# Redesigning a minibinder against a bacterial L,D-transpeptidase

Let's begin with the starting design, a 65-residue minibinder that lays its second strand alongside a strand of the target and rests its second helix on the neighbouring sheet. The target is a bacterial L,D-transpeptidase, possibly a single domain of it. Every structure and binding effect here is computed, with nothing measured experimentally.

Here is the target: MNDLYIDVDIRLQQLYLWQPHADGDLLIRQYPVSTALNGAGEASGSYRTPRGRHRIAERIGAGAPLFAAFQARVPTGEIWTPALDAACPGRDWILTRILWLDGLEPGRNQGGTVDSHDRYIYIHGTHEEHRIGSPASHGCIRMKNADVADLFDRVKTGTEVRISA

And here is the starting binder: RRREELEEFIARAIARAVISVDDEGNLYIRARRPRGLDPEESALFVRAVARIYRAAQEARRRRRR

Here is the predicted structure of the unmutated complex.
Amino acid sequence: MNDLYIDVDIRLQQLYLWQPHADGDLLIRQYPVSTALNGAGEASGSYRTPRGRHRIAERIGAGAPLFAAFQARVPTGEIWTPALDAACPGRDWILTRILWLDGLEPGRNQGGTVDSHDRYIYIHGTHEEHRIGSPASHGCIRMKNADVADLFDRVKTGTEVRISA
Amino acid sequence: RRREELEEFIARAIARAVISVDDEGNLYIRARRPRGLDPEESALFVRAVARIYRAAQEARRRRRR
Repeated sequence: MNDLYIDVDIRLQQLYLWQPHADGDLLIRQYPVSTALNGAGEASGSYRTPRGRHRIAERIGAGAPLFAAFQARVPTGEIWTPALDAACPGRDWILTRILWLDGLEPGRNQGGTVDSHDRYIYIHGTHEEHRIGSPASHGCIRMKNADVADLFDRVKTGTEVRISA
Repeated sequence: RRREELEEFIARAIARAVISVDDEGNLYIRARRPRGLDPEESALFVRAVARIYRAAQEARRRRRR
């Protein structure tokens, strides 16, 4: 019941939410995502989405309105709108919720120069919802704002996230 | 050889999958996820189940739209 887990498929640009059951796992939700434009990769500075087992280390933004903006994991007080976006050309918006990932595989996505947590790899909402379904990020897993809010309410700190290419 | 064994296992799991819909119209697929799969093997299983899920959702959308 409390053992939900997430699969992220970089190839298909999809995120799947599963519930374990004795008779077989139940697929609860399937959400389109946008992962790194540069594809899969674990190295710091690669601008790639890291693979392997992760967990949600921290959930940030509980209760925030849709399109609430964050900077350095802190709400800015802004609510994204097309007008605000036009006033801030080129700004990379982190919106709605942040699920901050921590790697669970030492030497692959944990530690040294391959640490997903130290790379600030998130699942988060985006202002570019029209690009969801295709690679477009610099490493994070981007979602439509309503989708990441829904996912956020279903998961908890410690929920496993498995990312594959 | 290992790939063939995994594909056969996935086919059996798919054949036993149960599709259900709750009172709100949400679609669920129950499928036996084998234990002991490495991450790449798990991805193959998940993609196979998710393909069925997507097809079922599309079929439902066409009937509802």

The binder's Ile29 and Ala31 form backbone hydrogen bonds with the target's Leu27 and Asp25. From the helix, Val46, Val49, Ala50 and Tyr53 cover the target's Tyr16, Trp18 and Leu27, while the binder's Arg33 and Arg47 form salt bridges to the target's Asp7 and Asp9.

In each round, a script mutates the incumbent, the best binder so far.

## Round 1: p.Ile29Val/p.Pro39Glu

With p.Ile29Val/p.Pro39Glu, predicted binding is far stronger, and we have a new incumbent. Val29 keeps the backbone bond to the target's Leu27. Where Pro39 had no lasting contact, Glu39 forms a salt bridge with the target's Arg108 and lies against its Ser164. That charge pair is a plausible explanation, but the mutations arrive together.

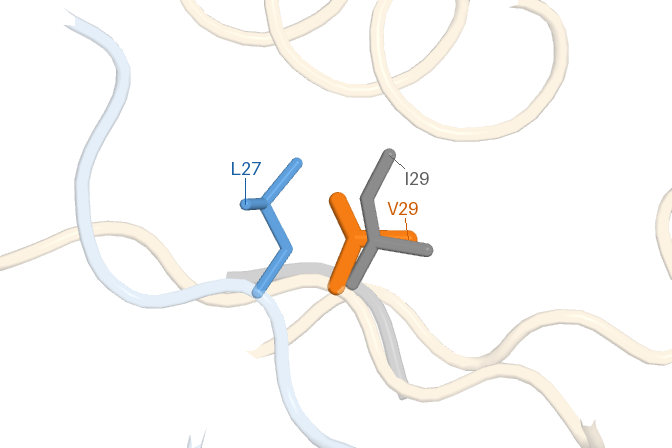
Here is p.Ile29Val beside the target's Leu27, with the old side chain gray, the new one orange and target residues blue. Throughout, dashed lines are the polar contacts of just the one model drawn; some don't hold up in repeat predictions, and the text doesn't count them.

## Round 2: p.Arg30His/p.Arg47Glu

The pair p.Arg30His/p.Arg47Glu is expected to reduce affinity greatly, so the incumbent stays. Arg30 lay against the target's Asp23, Gly24 and Leu26, and Arg47 paired with its Asp9. Glutamate facing that aspartate might be repelled, but the mutant cannot be placed reliably enough to tell.

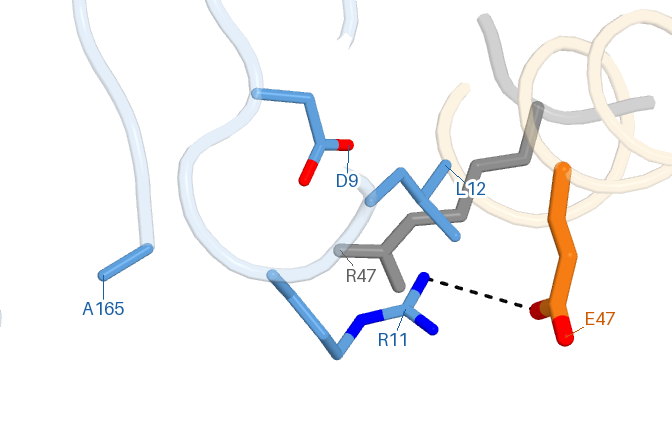
We see p.Arg47Glu with the target's Asp9, Arg11, Leu12 and Ala165.

## Round 3: p.Val29Pro/p.Tyr53Phe

For p.Val29Pro/p.Tyr53Phe, predicted binding is much weaker, and we discard it. Again the position on the target is uncertain. Proline lacks a backbone NH and fits strands poorly, so it may disrupt pairing with the target's Leu27. Phenylalanine lacks the hydroxyl through which Tyr53 bonded to the backbone of the target's Ile28.

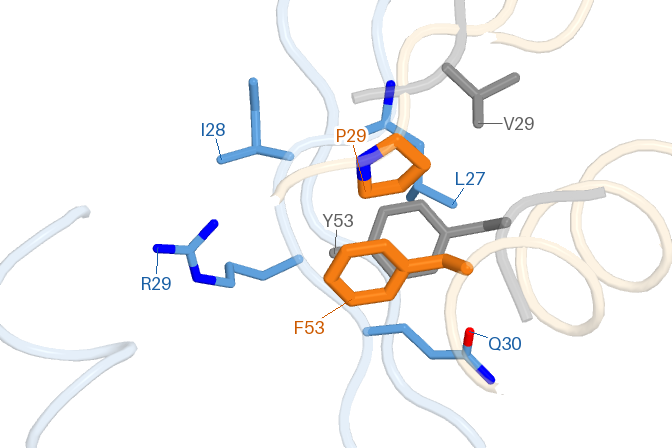
This shows p.Val29Pro/p.Tyr53Phe near the target's Leu27, Ile28, Arg29 and Gln30.

## Round 4: p.Arg30Tyr/p.Arg32Gln

Next, p.Arg30Tyr/p.Arg32Gln is expected to reduce affinity and is dropped. Tyr30 reaches the target's His21 and Asp25 and hydrogen-bonds to its Gly24 backbone, but loses its Asp23. Gln32 only grazes that aspartate, which Arg32 lay against. Removing positive charge beside this acidic loop may outweigh the new contacts.

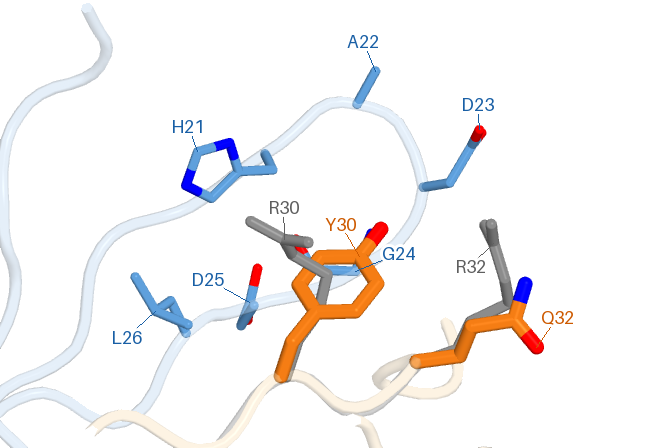
Here p.Arg30Tyr/p.Arg32Gln appears with the target's His21 through Leu26.

## Round 5: p.Val29Ile/p.Arg32Ser

Predicted binding is weaker with p.Val29Ile/p.Arg32Ser, so the incumbent holds. Ile29 keeps the backbone bond and adds packing against the target's Leu27, while Ser32 scarcely reaches its Asp23. The binder's Arg30, Val49 and Tyr53 also lose contacts, suggesting a shifted fit that either mutation could cause.

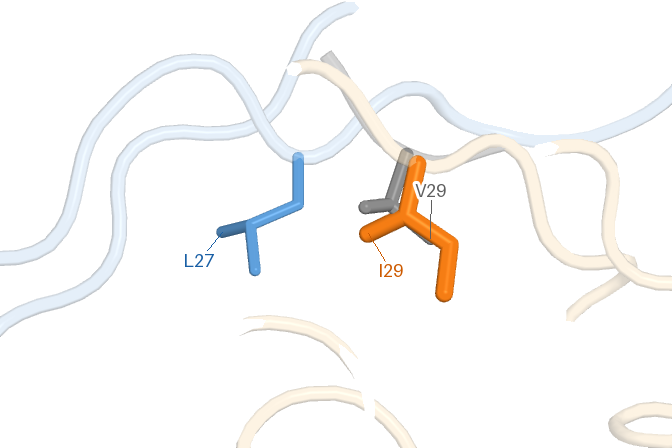
The view shows p.Val29Ile beside the target's Leu27.

## Round 6: p.Leu27Val

Alone, p.Leu27Val is expected to enhance affinity, and we carry it forward. Both side chains at this binder strand position merely brush the target's Leu27 and Ile28, though the binder's Tyr53 now also meets the target's Arg29. Valine favors strands, so the benefit may be indirect.

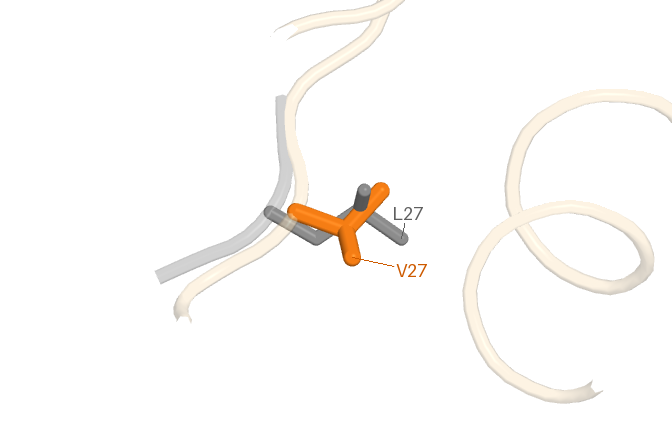
This is the binder's p.Leu27Val, with no target residue near enough to draw.

## Round 7: p.Asn26Ser/p.Arg33Asn

Introducing p.Asn26Ser/p.Arg33Asn makes predicted binding weaker, and we set it aside. Position 26 goes from no lasting contact to grazing the target's Arg29. In the binder's loop, Arg33 hydrogen-bonded to the target's Tyr5 and formed salt bridges with its Asp7 and Asp25. Short, neutral asparagine keeps none of these bonds, which probably explains the loss.

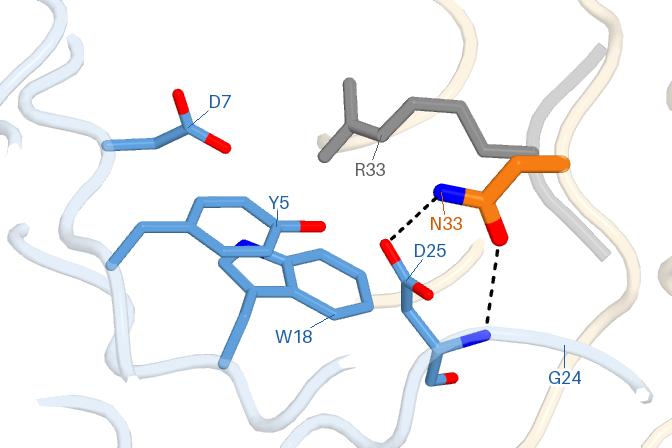
We see p.Arg33Asn among the target's Tyr5, Asp7, Trp18, Gly24 and Asp25.

## Round 8: p.Glu39Ala/p.Phe45Tyr/p.Tyr53Arg

The combination p.Glu39Ala/p.Phe45Tyr/p.Tyr53Arg is expected to reduce affinity sharply and is rejected. No trustworthy placement emerges, so we can only reason from the old contacts. Alanine cannot pair with the target's Arg108, and arginine replaces a ring resting on its Leu27 through Gln30. Phe45 only skimmed the target's Trp18.

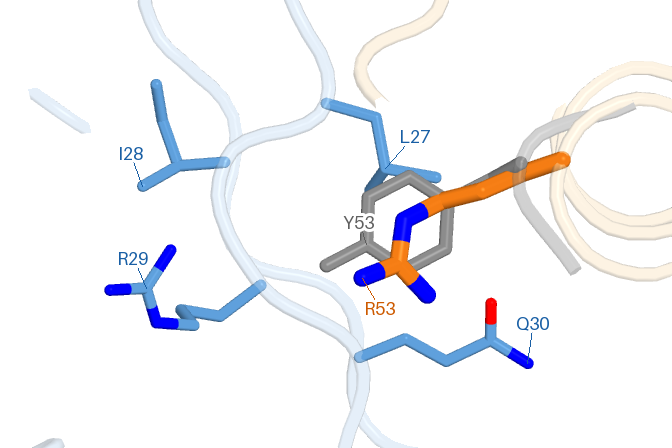
Here is p.Tyr53Arg with the target's Leu27 through Gln30.

## Round 9: p.Ala31Val/p.Tyr53Phe

With p.Ala31Val/p.Tyr53Phe, predicted binding is stronger, giving a new incumbent. Val31 keeps the backbone bond to the target's Asp25 and adds nonpolar contact with its Trp18. Phe53 retains the ring's packing without the hydroxyl's bond, while the binder's Arg33 loses its bridge to the target's Asp25. We can't divide the credit, but phenylalanine is tolerated here, which points toward proline as the problem in round 3.

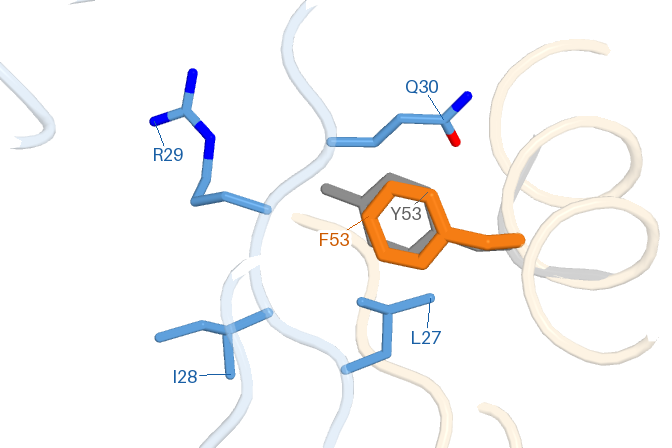
This shows p.Tyr53Phe against the target's Leu27 through Gln30.

## Round 10: p.Arg32Lys

The mutation p.Arg32Lys leaves predicted binding essentially unchanged, and the incumbent stays. Arginine rested on the target's Asp23, whereas lysine only brushes Asp23 and Gly24. Keeping the positive charge may be enough.

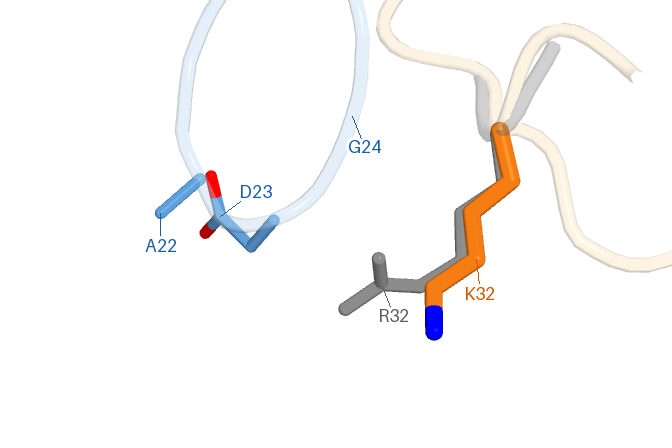
We see p.Arg32Lys near the target's Ala22, Asp23 and Gly24.

## Round 11: p.Arg2Thr/p.Ser20Gly/p.Arg35Glu

Together, p.Arg2Thr/p.Ser20Gly/p.Arg35Glu are expected to enhance affinity, and all are kept. Positions 2 and 35 lie in binder loops, and 20 in its first strand. None has lasting contact with the target before or after, so the contacts don't explain this gain.

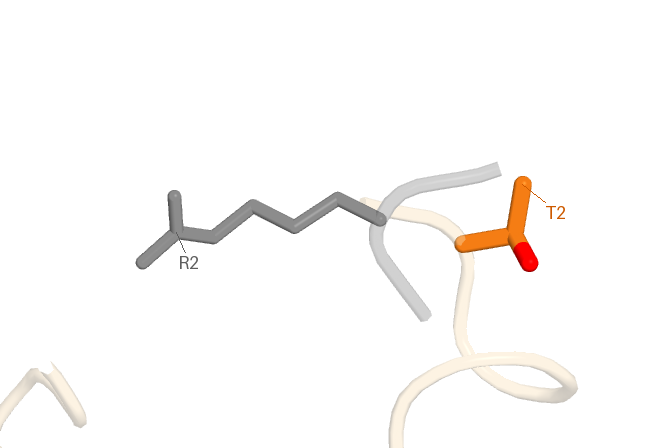
This is p.Arg2Thr, with no target residue close enough to show.

## Round 12: p.Arg33Val/p.Val46Phe

Predicted binding is far weaker for p.Arg33Val/p.Val46Phe, which we discard. Val33 touches the target's Asp25 but gives up the bonds to its Tyr5 and Asp7. Phe46 keeps the target's Trp18 while trading its Tyr16 for Asp7. That aspartate thus loses a charged partner and gains a nonpolar neighbour, probably a poor exchange.

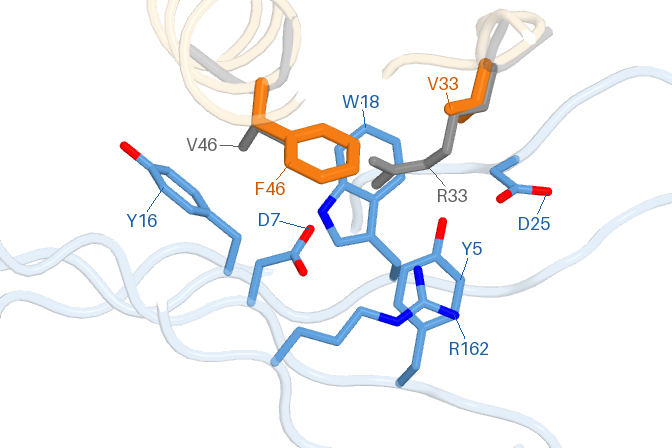
Here p.Arg33Val/p.Val46Phe appears with the target's Tyr5, Asp7, Tyr16, Trp18, Asp25 and Arg162.

## Round 13: p.Arg60Gln

For p.Arg60Gln, expected affinity is about the same, so we keep the incumbent. Late in the binder's second helix, neither side chain holds any contact with the target.

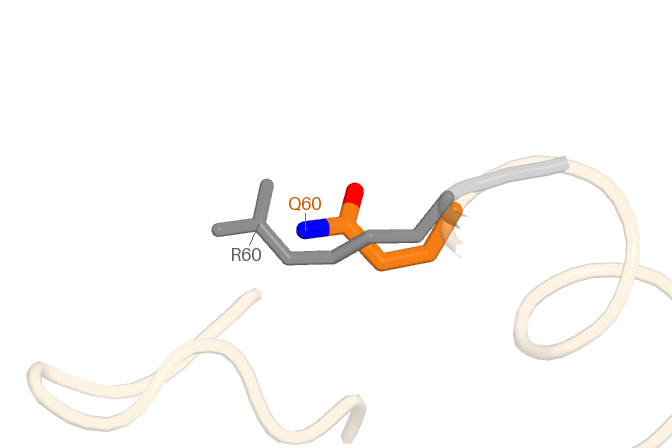
The view shows p.Arg60Gln, with no target residue within drawing range.

## Round 14: p.Glu4Ala/p.Glu8Arg/p.Val18Ser

The set p.Glu4Ala/p.Glu8Arg/p.Val18Ser makes little difference to predicted binding and is not adopted. These positions, in the binder's first helix and first strand, stay clear of the interface.

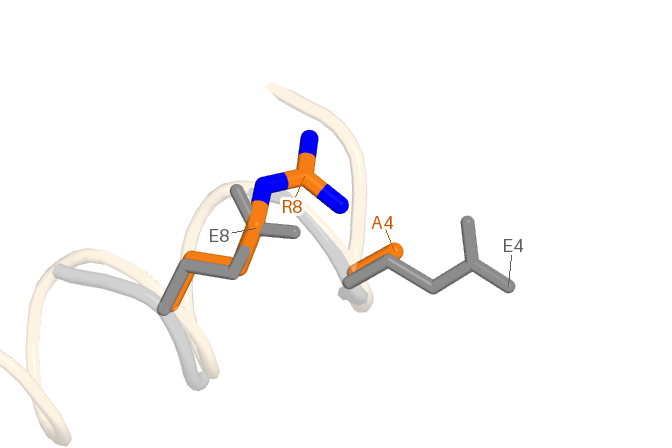
We see p.Glu4Ala/p.Glu8Arg, with no target residue near enough to include.

## Round 15: p.Arg32Lys

On the current incumbent, p.Arg32Lys leaves expected affinity roughly level and is not kept. This time arginine skims the target's loop and lysine rests on its Asp23, suggesting that this contact comes and goes at little cost.

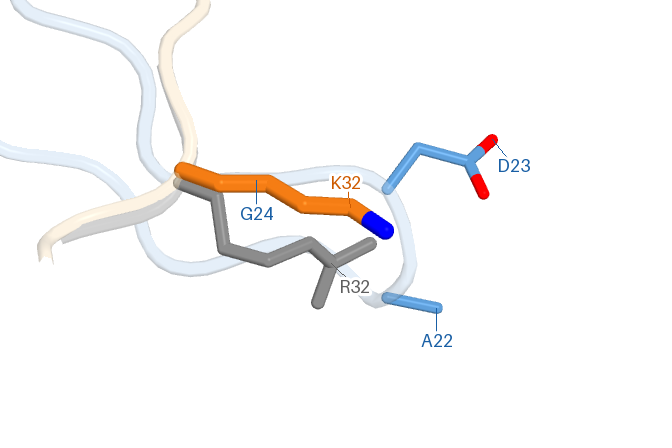
Here is p.Arg32Lys beside the target's Ala22, Asp23 and Gly24.

## Round 16: p.Glu8Arg/p.Arg32Lys

With p.Glu8Arg/p.Arg32Lys, predicted binding hardly moves, and the incumbent remains. Position 8 stays out of contact, while Lys32 grazes only the target's Gly24, where arginine also brushed Ala22 and Asp23.

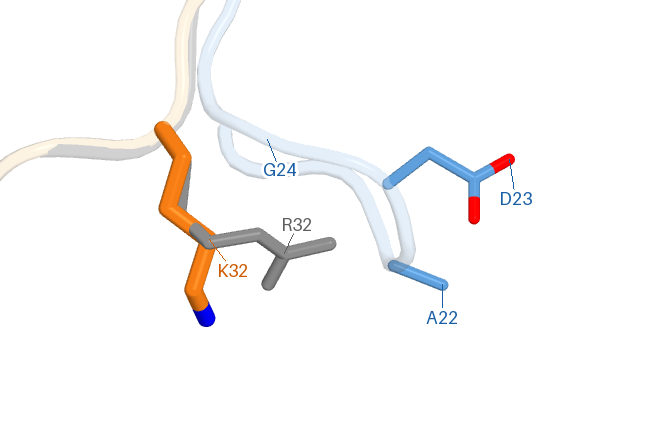
This shows p.Arg32Lys with the target's Ala22 through Gly24.

## Round 17: p.Asp38Thr

The mutation p.Asp38Thr has no clear effect on expected affinity and is left out. Although this binder loop position adjoins Glu39, neither side chain engages the target steadily.

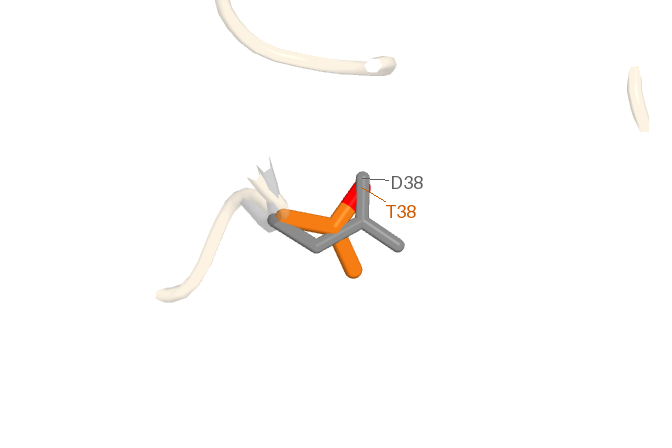
This is p.Asp38Thr, with no target residue close enough to draw.

## The resulting design

The best design overall comes from round 11 and carries p.Arg2Thr/p.Ser20Gly/p.Leu27Val/p.Ile29Val/p.Ala31Val/p.Arg35Glu/p.Pro39Glu/p.Tyr53Phe. Its predicted binding is far stronger than at the start, and its interface is modelled with confidence.

Here is its sequence: RTREELEEFIARAIARAVIGVDDEGNVYVRVRRPEGLDEEESALFVRAVARIFRAAQEARRRRRR

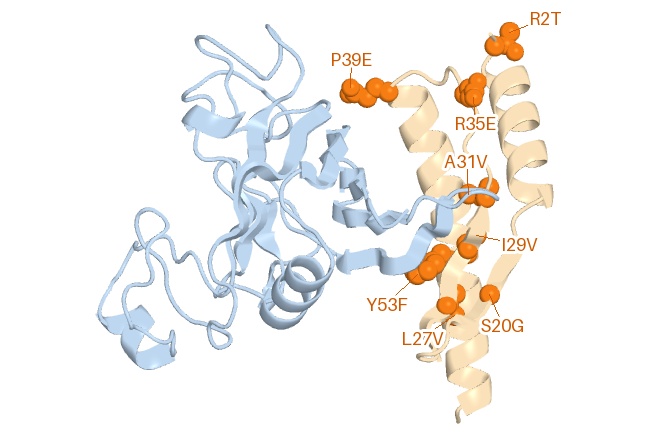
The whole complex shows the target in pale blue, the binder in pale orange and the mutated side chains as orange spheres.

## What this target wants

The predictions favor a binder strand paired with the target's Asp25 and Leu27, with valines at binder positions 27, 29 and 31. Over the target's Tyr16 and Trp18, they favor the binder's compact, nonpolar Val46, Val49 and Ala50, followed by an aromatic ring at 53 against the target's Leu27 through Gln30.

Around that core, they favor complementary charges: binder Arg33 for the target's Asp7 and Tyr5, Arg47 for its Asp9, and Glu39 for its Arg108. Near the target's Asp23, keep Arg30, with arginine or lysine at 32.

The predictions argue against proline in the pairing strand, short neutral residues at 33, a bulky ring at 46, an acid at 47 and arginine at 53. Each was tried only alongside other mutations, so these warnings remain inferences.